# Residue replacements in a minibinder against ribonuclease T1

The target is ribonuclease T1 from Aspergillus.

Target sequence: MLFNFKSIFLLVLAANAYASPISTAGDTALETRILEARAQYKDVDCNGKVFKADTLRSSISKAREVQGLKDQKKPGYSYPKPYGNDGGKMFPGASGLYEYPLNSPVYSGKGIPGSYRVIMTSNYGYKGALLHKGGNTFQKCINVEDKKKQEEEDAKKKKEESDRQSKEAKEANERKKHGKGGKR

Starting binder sequence: MEEYIRELRKLFRMLYELIEEFIDKIEEAERNGANEKLKEEIEILKDQIKDIIEQIISILKYMIEQL

Predicted complex (target, then binder):
């Protein structure tokens, strides 16, 4: 795919009959936009099921495509559809949200949707991922990196507390030994 | 039209399999009582069955209108 991407740009610039820094500048600007778009997406853990950031992004892209088909009145699509946000509890302050099934590989728009959802705004801005546990019950998926950071902080605090307790016990024991060595 | 007929056949097969699984879970719940995990599985199956039915109805309505 990288060769196709660079080939497309080189073909356009080759029509100008010289190797142009415009191709390099255009590649850099496109890479910056791709990186900025990808920065919204992080790997998520949905109660033990991990979805990669690229899958989240691709699912929103597919949702946009499928909505176009629904707008053309093509039959057989239930998604994307409005997501009610459970009175604002899942995404405080947000409204006008939509859901699309989150699968690996990406949900095509037809068939069994599964239990996972990617949530987006009306402009297809990524909002988060959810596990639908049935009925009106949802569970928010957690960024994998945030989960790891919290686990590392918790482990560090436990070790620091354990070290402090061990040091205090050791010092108390040393005081007892010196106090007993006294004479008569 | 042939495309929609093929889609309907796939959707009906999916629906049949979901209903069989749903019935198995209901029978398990009646026999052994439903814990929270089994209740969740049943609710998930209900949602999936509903979604497949909606897809089927959407296609059927479209096909009938073309007649």
């Amino acid at each position: 795919m990288l060769f196709n991407f660079k080939s497309i740009f080189l073909l356009v610039l080759a029509a100008n009959a010289y190797a142009s820094p415009i191709s390099t500048a255009g590649d850099t600007a496109l890479e910056t936009r791709i990186l900025e778009a990808r920065a919204q997406y992080k790997d998520v853990d949905c109660n033990g099921k991990v979805f990669k950031a690229d899958t989240l992004r691709s699912s929103i892209s597919k949702a946009r495509e499928v909505q176009g088909l629904k707008d053309q009145k093509k039959p057989g699509y239930s998604y994307p559809k409005p997501y009610g946000n459970d009175g604002g509890k899942m995404f405080p302050g947000a409204s006008g949200l939509y859901e699309y099934p989150l699968n690996s590989p990406v949900y095509s728009g037809k068939g069994i949707p599964g239990s996972y959802r990617v949530i987006m705004t009306s402009n297809y801005g990524y909002k988060g991922a959810l596990l639908h546990k049935g009925g009106n019950t949802f569970q928010k998926c957690i960024n994998v990196e945030d989960k790891k950071k919290q686990e590392e902080e918790d482990a560090k605090k436990k070790k620091e507390e354990s070290d402090r307790q061990s040091k205090e016990a050791k010092e108390a024991n040393e005081r007892k030994k010196h106090g007993k060595g006294g004479k008569r | 039209m042939e495309e929609y007929i093929r889609e309907l056949r796939k959707l009906f097969r999916m629906l049949y399999e979901l209903i069989e699984e749903f019935i198995d879970k209901i029978e398990e719940a009646e026999r052994n009582g439903a814990n929270e995990k089994l209740k969740e599985e049943i609710e998930i199956l209900k949602d999936q069955i509903k979604d497949i039915i909606e897809q089927i109805i959407s296609i059927l309505k479209y096909m009938i209108e073309q007649l």

All structures and effects on binding described here come from computational prediction, not from laboratory measurement.

## M14I/S58Y

In the binder's first helix, M14 rests against target G111 and I112. In its second, S58 hydrogen-bonds to the backbone of target G76. Predicted affinity is far lower with both replaced, and the starting design remains the baseline. No reliable bound arrangement emerges. A tyrosine may crowd the G76 loop, or the branched isoleucine may fit poorly, but the two effects cannot be separated.

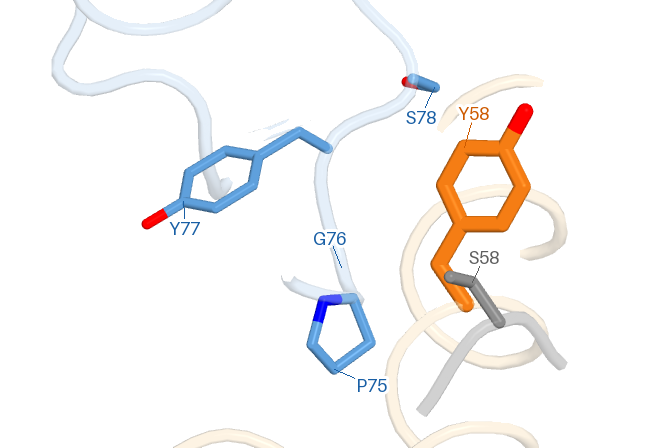
Binder replacement S58Y near target P75, G76, Y77 and S78, with the old side chain in gray, the new one in orange and target residues in blue. The close-ups each come from a single predicted structure, whose polar contacts are dashed; the text follows the consensus of the predictions, so the two can differ.

## L11V/L18V/D47E/E54Q

On the first helix, L11 grazes target G111 and L18 contacts target I112. On the second, D47 hydrogen-bonds to target H132 and the G135 backbone, while E54 only brushes target S78 and K81. The variant underperforms severely in silico and is discarded. Its placement on the target is uncertain. Lengthening D47 could misalign its hydrogen bonds, although the other replacements may also contribute.

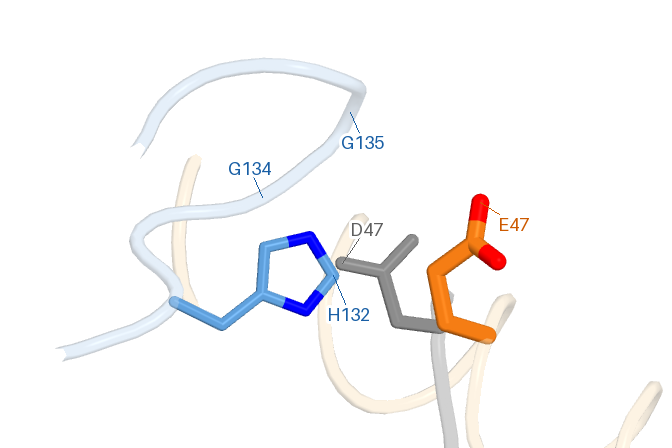
Binder replacement D47E beside target H132, G134 and G135.

## L11Q/D47E/D51Q/I59V

Besides L11 and D47, this variant alters binder D51, which hydrogen-bonds to target Y79, touches P113 and forms a salt bridge with K81. It also shortens binder I59, which lies against target P75 and G76. The result is a large predicted loss, so the baseline stands. Again no dependable complex is modelled. D47E is common to this variant and the last, which casts suspicion on it without isolating it.

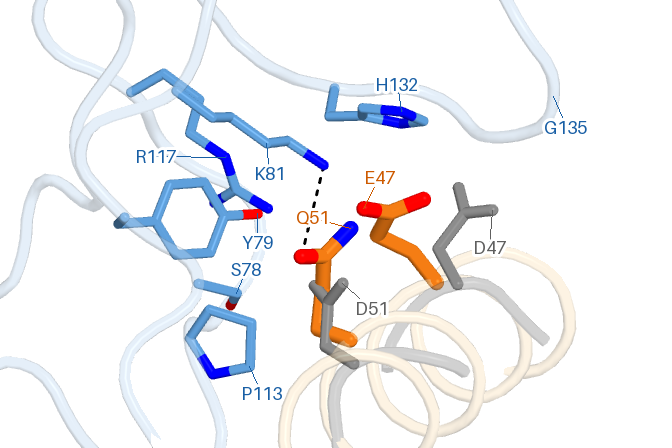
Binder replacements D51Q and D47E with target S78, Y79, K81, P113, R117, H132 and G135.

## L18Q/E40N/I59L/Y62W

Binder L18 contacts target I112, and binder E40 forms a salt bridge with target K133. Near the end of the second helix, I59 covers target P75 and G76, and Y62 leans on P75. Predicted binding is weaker, and the replacements are dropped.

Each new side chain keeps a contact, but N40 cannot form the salt bridge, L59 no longer reaches target G76, and binder I52 loses target G111. Binder Q48 gains contact with target P113 and a hydrogen bond to the G114 backbone. Looser packing along the loops may outweigh these additions.

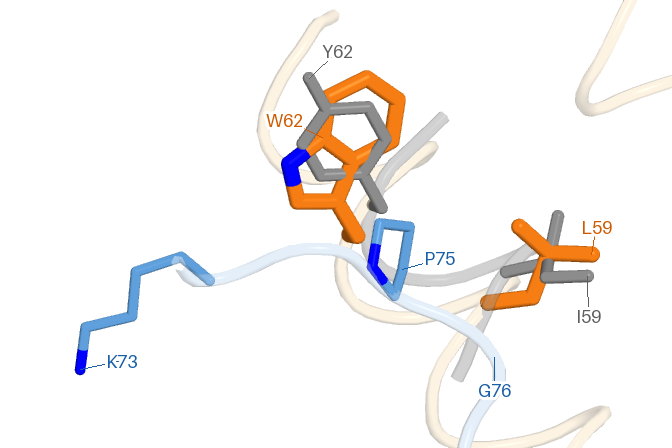
Binder replacements I59L and Y62W near target K73, P75 and G76.

## E7R/E40Q/E54P/Y62L

Binder E7 and E40 form salt bridges with target K110 and K133, respectively. Binder E54 lies at the interface margin, and Y62 contacts target P75. Together the replacements are expected to hurt greatly, and none is kept. The model finds no convincing binding mode. Proline at 54 is a plausible cause, since it lacks the backbone NH needed to continue the main contact helix.

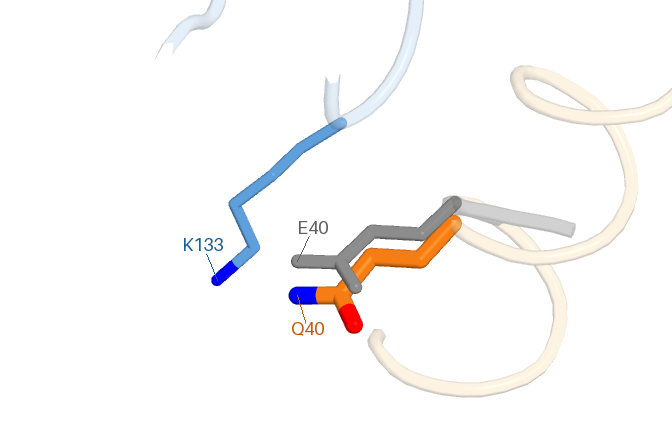
Binder replacement E40Q near target K133, with the variant superimposed on the earlier design's pose.

## E7R

Here the charge of binder E7, the salt-bridge partner of target K110, is reversed alone. Predicted affinity is about the same, and E7 stays. R7 sits near the like-charged K110 but hydrogen-bonds to the target P75 backbone, while binder Q55 loses contact with K110. The new bond may offset the repulsion. By itself, E7R therefore does not account for the preceding result.

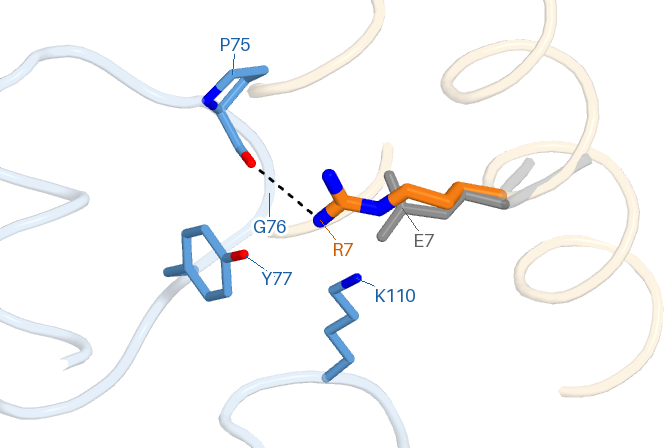
Binder replacement E7R with target P75, G76, Y77 and K110.

## D51T

Binder D51, midway along the second helix, engages target Y79, K81 and P113. Threonine yields a predicted gain, and this variant becomes the baseline.

T51 keeps only the P113 contact, giving up both the hydrogen bond and the salt bridge. Nearby, binder Q55 gains a hydrogen bond to target S78 and packs less against G111. A small neutral side chain may suit the proline surface better than a carboxylate, which is costly to strip of water.

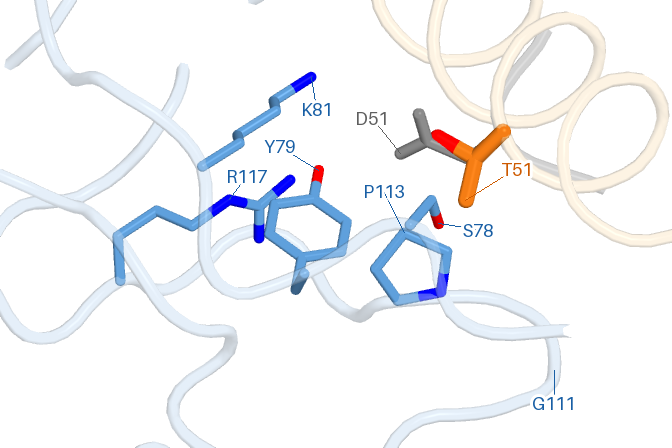
Binder replacement D51T among target S78, Y79, K81, G111, P113 and R117.

## E40S

Binder E40, early in the second helix, pairs with target K133. Serine leaves predicted binding essentially unchanged and is not adopted. S40 hydrogen-bonds to the K133 backbone in place of the salt bridge. The charge pair appears dispensable, at least when another polar contact takes over.

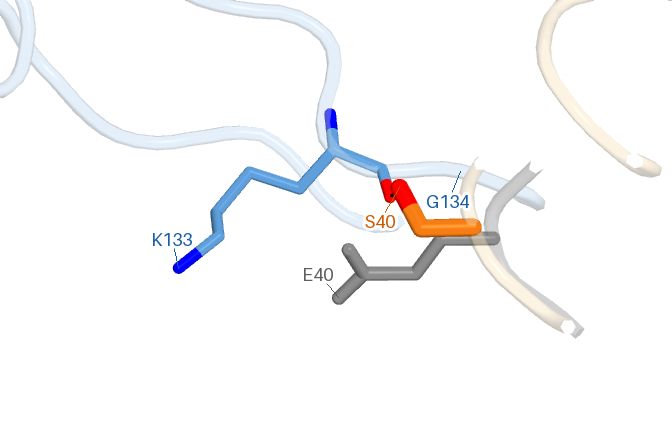
Binder replacement E40S beside target K133 and G134.

## E43A

One helical turn further on, binder E43 rests on target G134. The variant performs on par with the baseline in silico, so E43 is retained. A43 still touches G134, although binder I44 loses contact with target K133. The carboxylate seems to add little against a glycine, which offers no side chain to pair with.

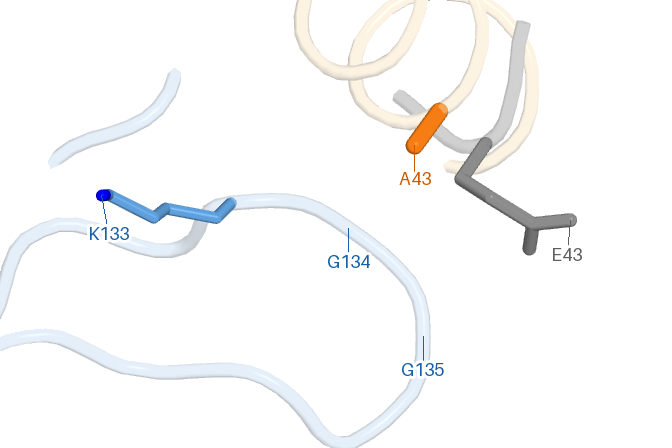
Binder replacement E43A beside target K133, G134 and G135.

## I59R

Binder I59 presents a nonpolar surface to target P75 and G76. With arginine there, predicted affinity is much lower, and the variant is rejected.

R59 loses that packing and places positive charge near target K110, against which binder E7 no longer packs. Farther away, binder D47 trades its hydrogen bonds to target H132 and G135 for a salt bridge with target R117. Lost packing and repulsion probably shift the whole helix.

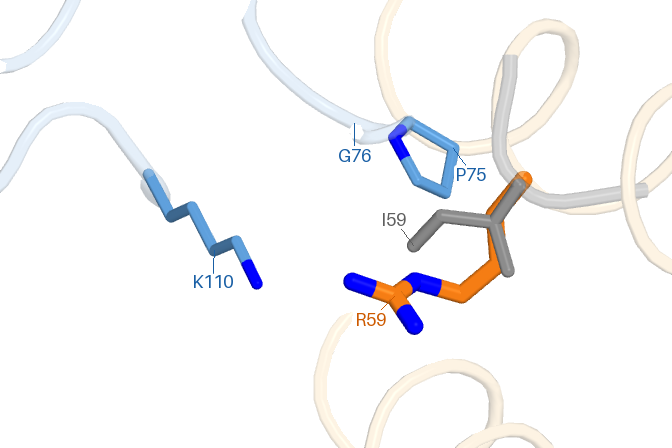
Binder replacement I59R near target P75, G76 and K110.

## E7D/I44L

Binder E7 packs against target K110 and pairs with its charge, while binder I44 contacts target K133. The variant outperforms the baseline in silico, and both replacements are carried forward.

D7 preserves the salt bridge. L44 only skims target S115, H132, K133 and G134, and binder Q48 gains a hydrogen bond to the target G114 backbone. The helix may sit better against this loop, though neither replacement can be credited alone.

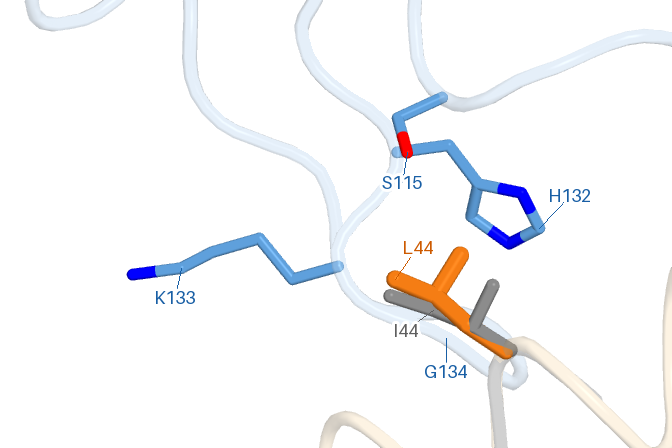
Binder replacement I44L with target S115, H132, K133 and G134.

## S58D

Binder S58 hydrogen-bonds to the target G76 backbone. Aspartate brings no appreciable predicted gain or loss, and serine remains. D58 keeps the bond and adds packing against target P75 and G76. The site appears to accept a short polar side chain, consistent with the possibility that tyrosine is too bulky.

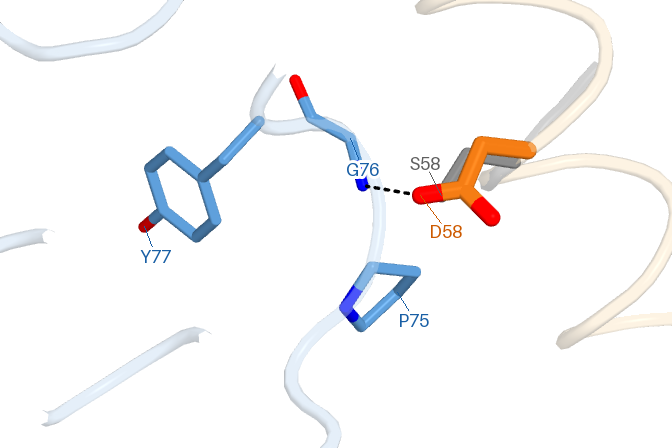
Binder replacement S58D near target P75, G76 and Y77.

## T51E/Y62I

Binder T51 and Y62 each contact a target proline, P113 and P75 respectively. Replacing both is expected to hurt, so the baseline is unchanged.

E51 restores the salt bridge with target K81, touches Y79 and P113, and hydrogen-bonds to S78, which binder Q55 releases. I62 still meets target P75. The result fits a preference for a small uncharged residue at 51, but removal of the aromatic ring at 62 could also be responsible.

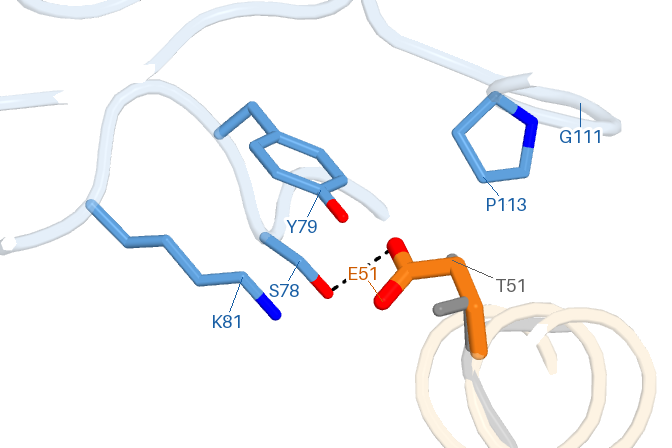
Binder replacement T51E among target S78, Y79, K81, G111 and P113.

## M14N/D24G/Q48N/I52V

Binder M14 and I52 both contact target G111 and I112. Binder Q48 lies against target I112 and P113 and hydrogen-bonds to the G114 backbone, whereas D24, in the first helix, has no persistent target contact. Predicted binding is stronger, and the variant becomes the new baseline.

N48 preserves the glutamine's interactions with a shorter side chain. N14 and V52 keep target I112 but release G111, and G24 makes no lasting contact. Smaller residues may accommodate the loop more easily, but the contacts do not clearly explain the gain or assign it to one replacement.

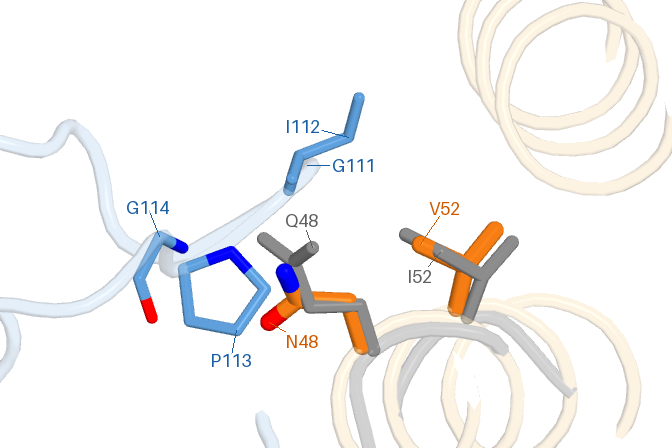
Binder replacements Q48N and I52V beside target G111, I112, P113 and G114.

## N48K

Binder N48 packs against target I112 and P113 and hydrogen-bonds to the G114 backbone. Lysine produces a predicted loss and is not kept. K48 touches all three residues but makes no such bond, and binder D7 loses packing against target K110. A neutral amide probably matches this backbone better than a long, charged side chain.

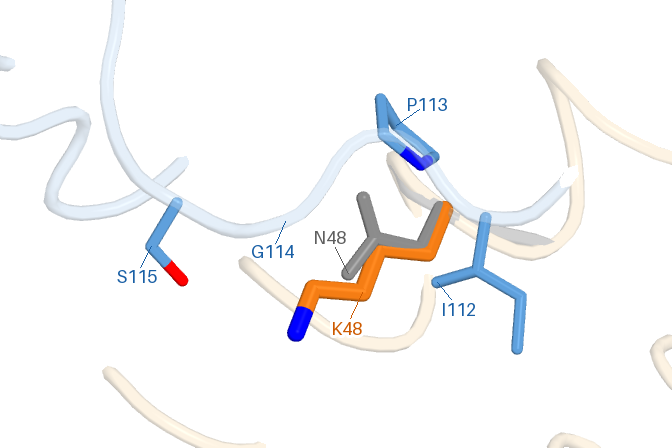
Binder replacement N48K with target I112, P113, G114 and S115.

## L11Y/N48D

Binder L11 makes only glancing contact with target G111, and binder N48 bonds to the target G114 backbone. Predicted affinity is far lower for this pair, leaving the baseline in place.

Y11 hydrogen-bonds to the target G76 backbone and packs against K110 and G111, while binder Q55 shifts its packing from K110 to G111. D48 keeps target I112 and P113 but loses the G114 bond, possibly because aspartate has no side-chain donor. Crowding by the tyrosine may also contribute.

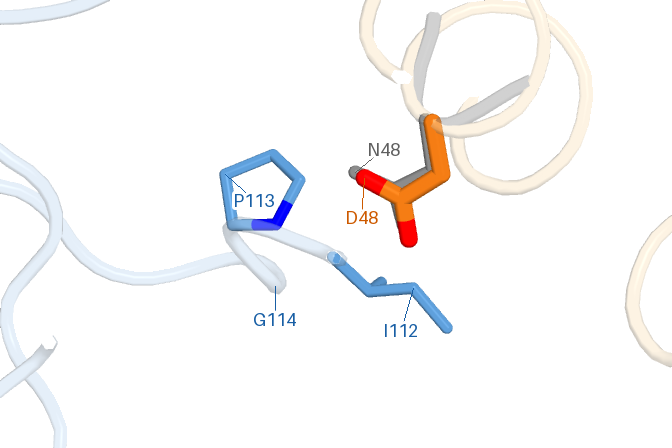
Binder replacement N48D beside target I112, P113 and G114.

## Resulting design

The best design combines E7D/M14N/D24G/I44L/Q48N/D51T/I52V. Its predicted binding is far stronger than that of the starting design, and its interface is modelled with confidence.

Final binder sequence: MEEYIRDLRKLFRNLYELIEEFIGKIEEAERNGANEKLKEEIELLKDNIKTVIEQIISILKYMIEQL

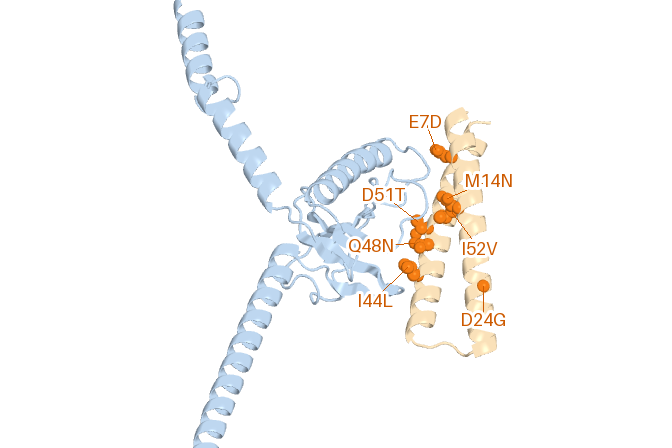
The whole final complex, with the target in pale blue, the binder in pale orange and side chains that differ from the start as orange spheres.

## What the predictions favor against this target

The binder's second helix carries most of the interface, largely against target loops. At its center, the predictions favor compact, uncharged side chains: an amide at 48 for the target G114 backbone, threonine at 51 against P113, and valine at 52 against I112, which binder N14 and L18 also contact. Binder D47 hydrogen-bonds to target H132 and G135, and binder Q55 to target S78, Y107 and G111. Neither is replaced alone, so their importance is inferred mainly from these contacts.

Around target P75 and G76, the favored arrangement is nonpolar isoleucine at binder position 59, a short hydrogen-bonding residue at 58, and tyrosines at 4 and 62. Peripheral positions 7, 40 and 43 are more tolerant, and salt bridges are not a reliable route to higher predicted affinity.

The clearest replacements to avoid are arginine at 59 and lysine at 48. Aspartate at 48, glutamate at 47 or 51, proline at 54 and tyrosine at 11 or 58 also appear unfavorable, although each is seen only alongside other replacements.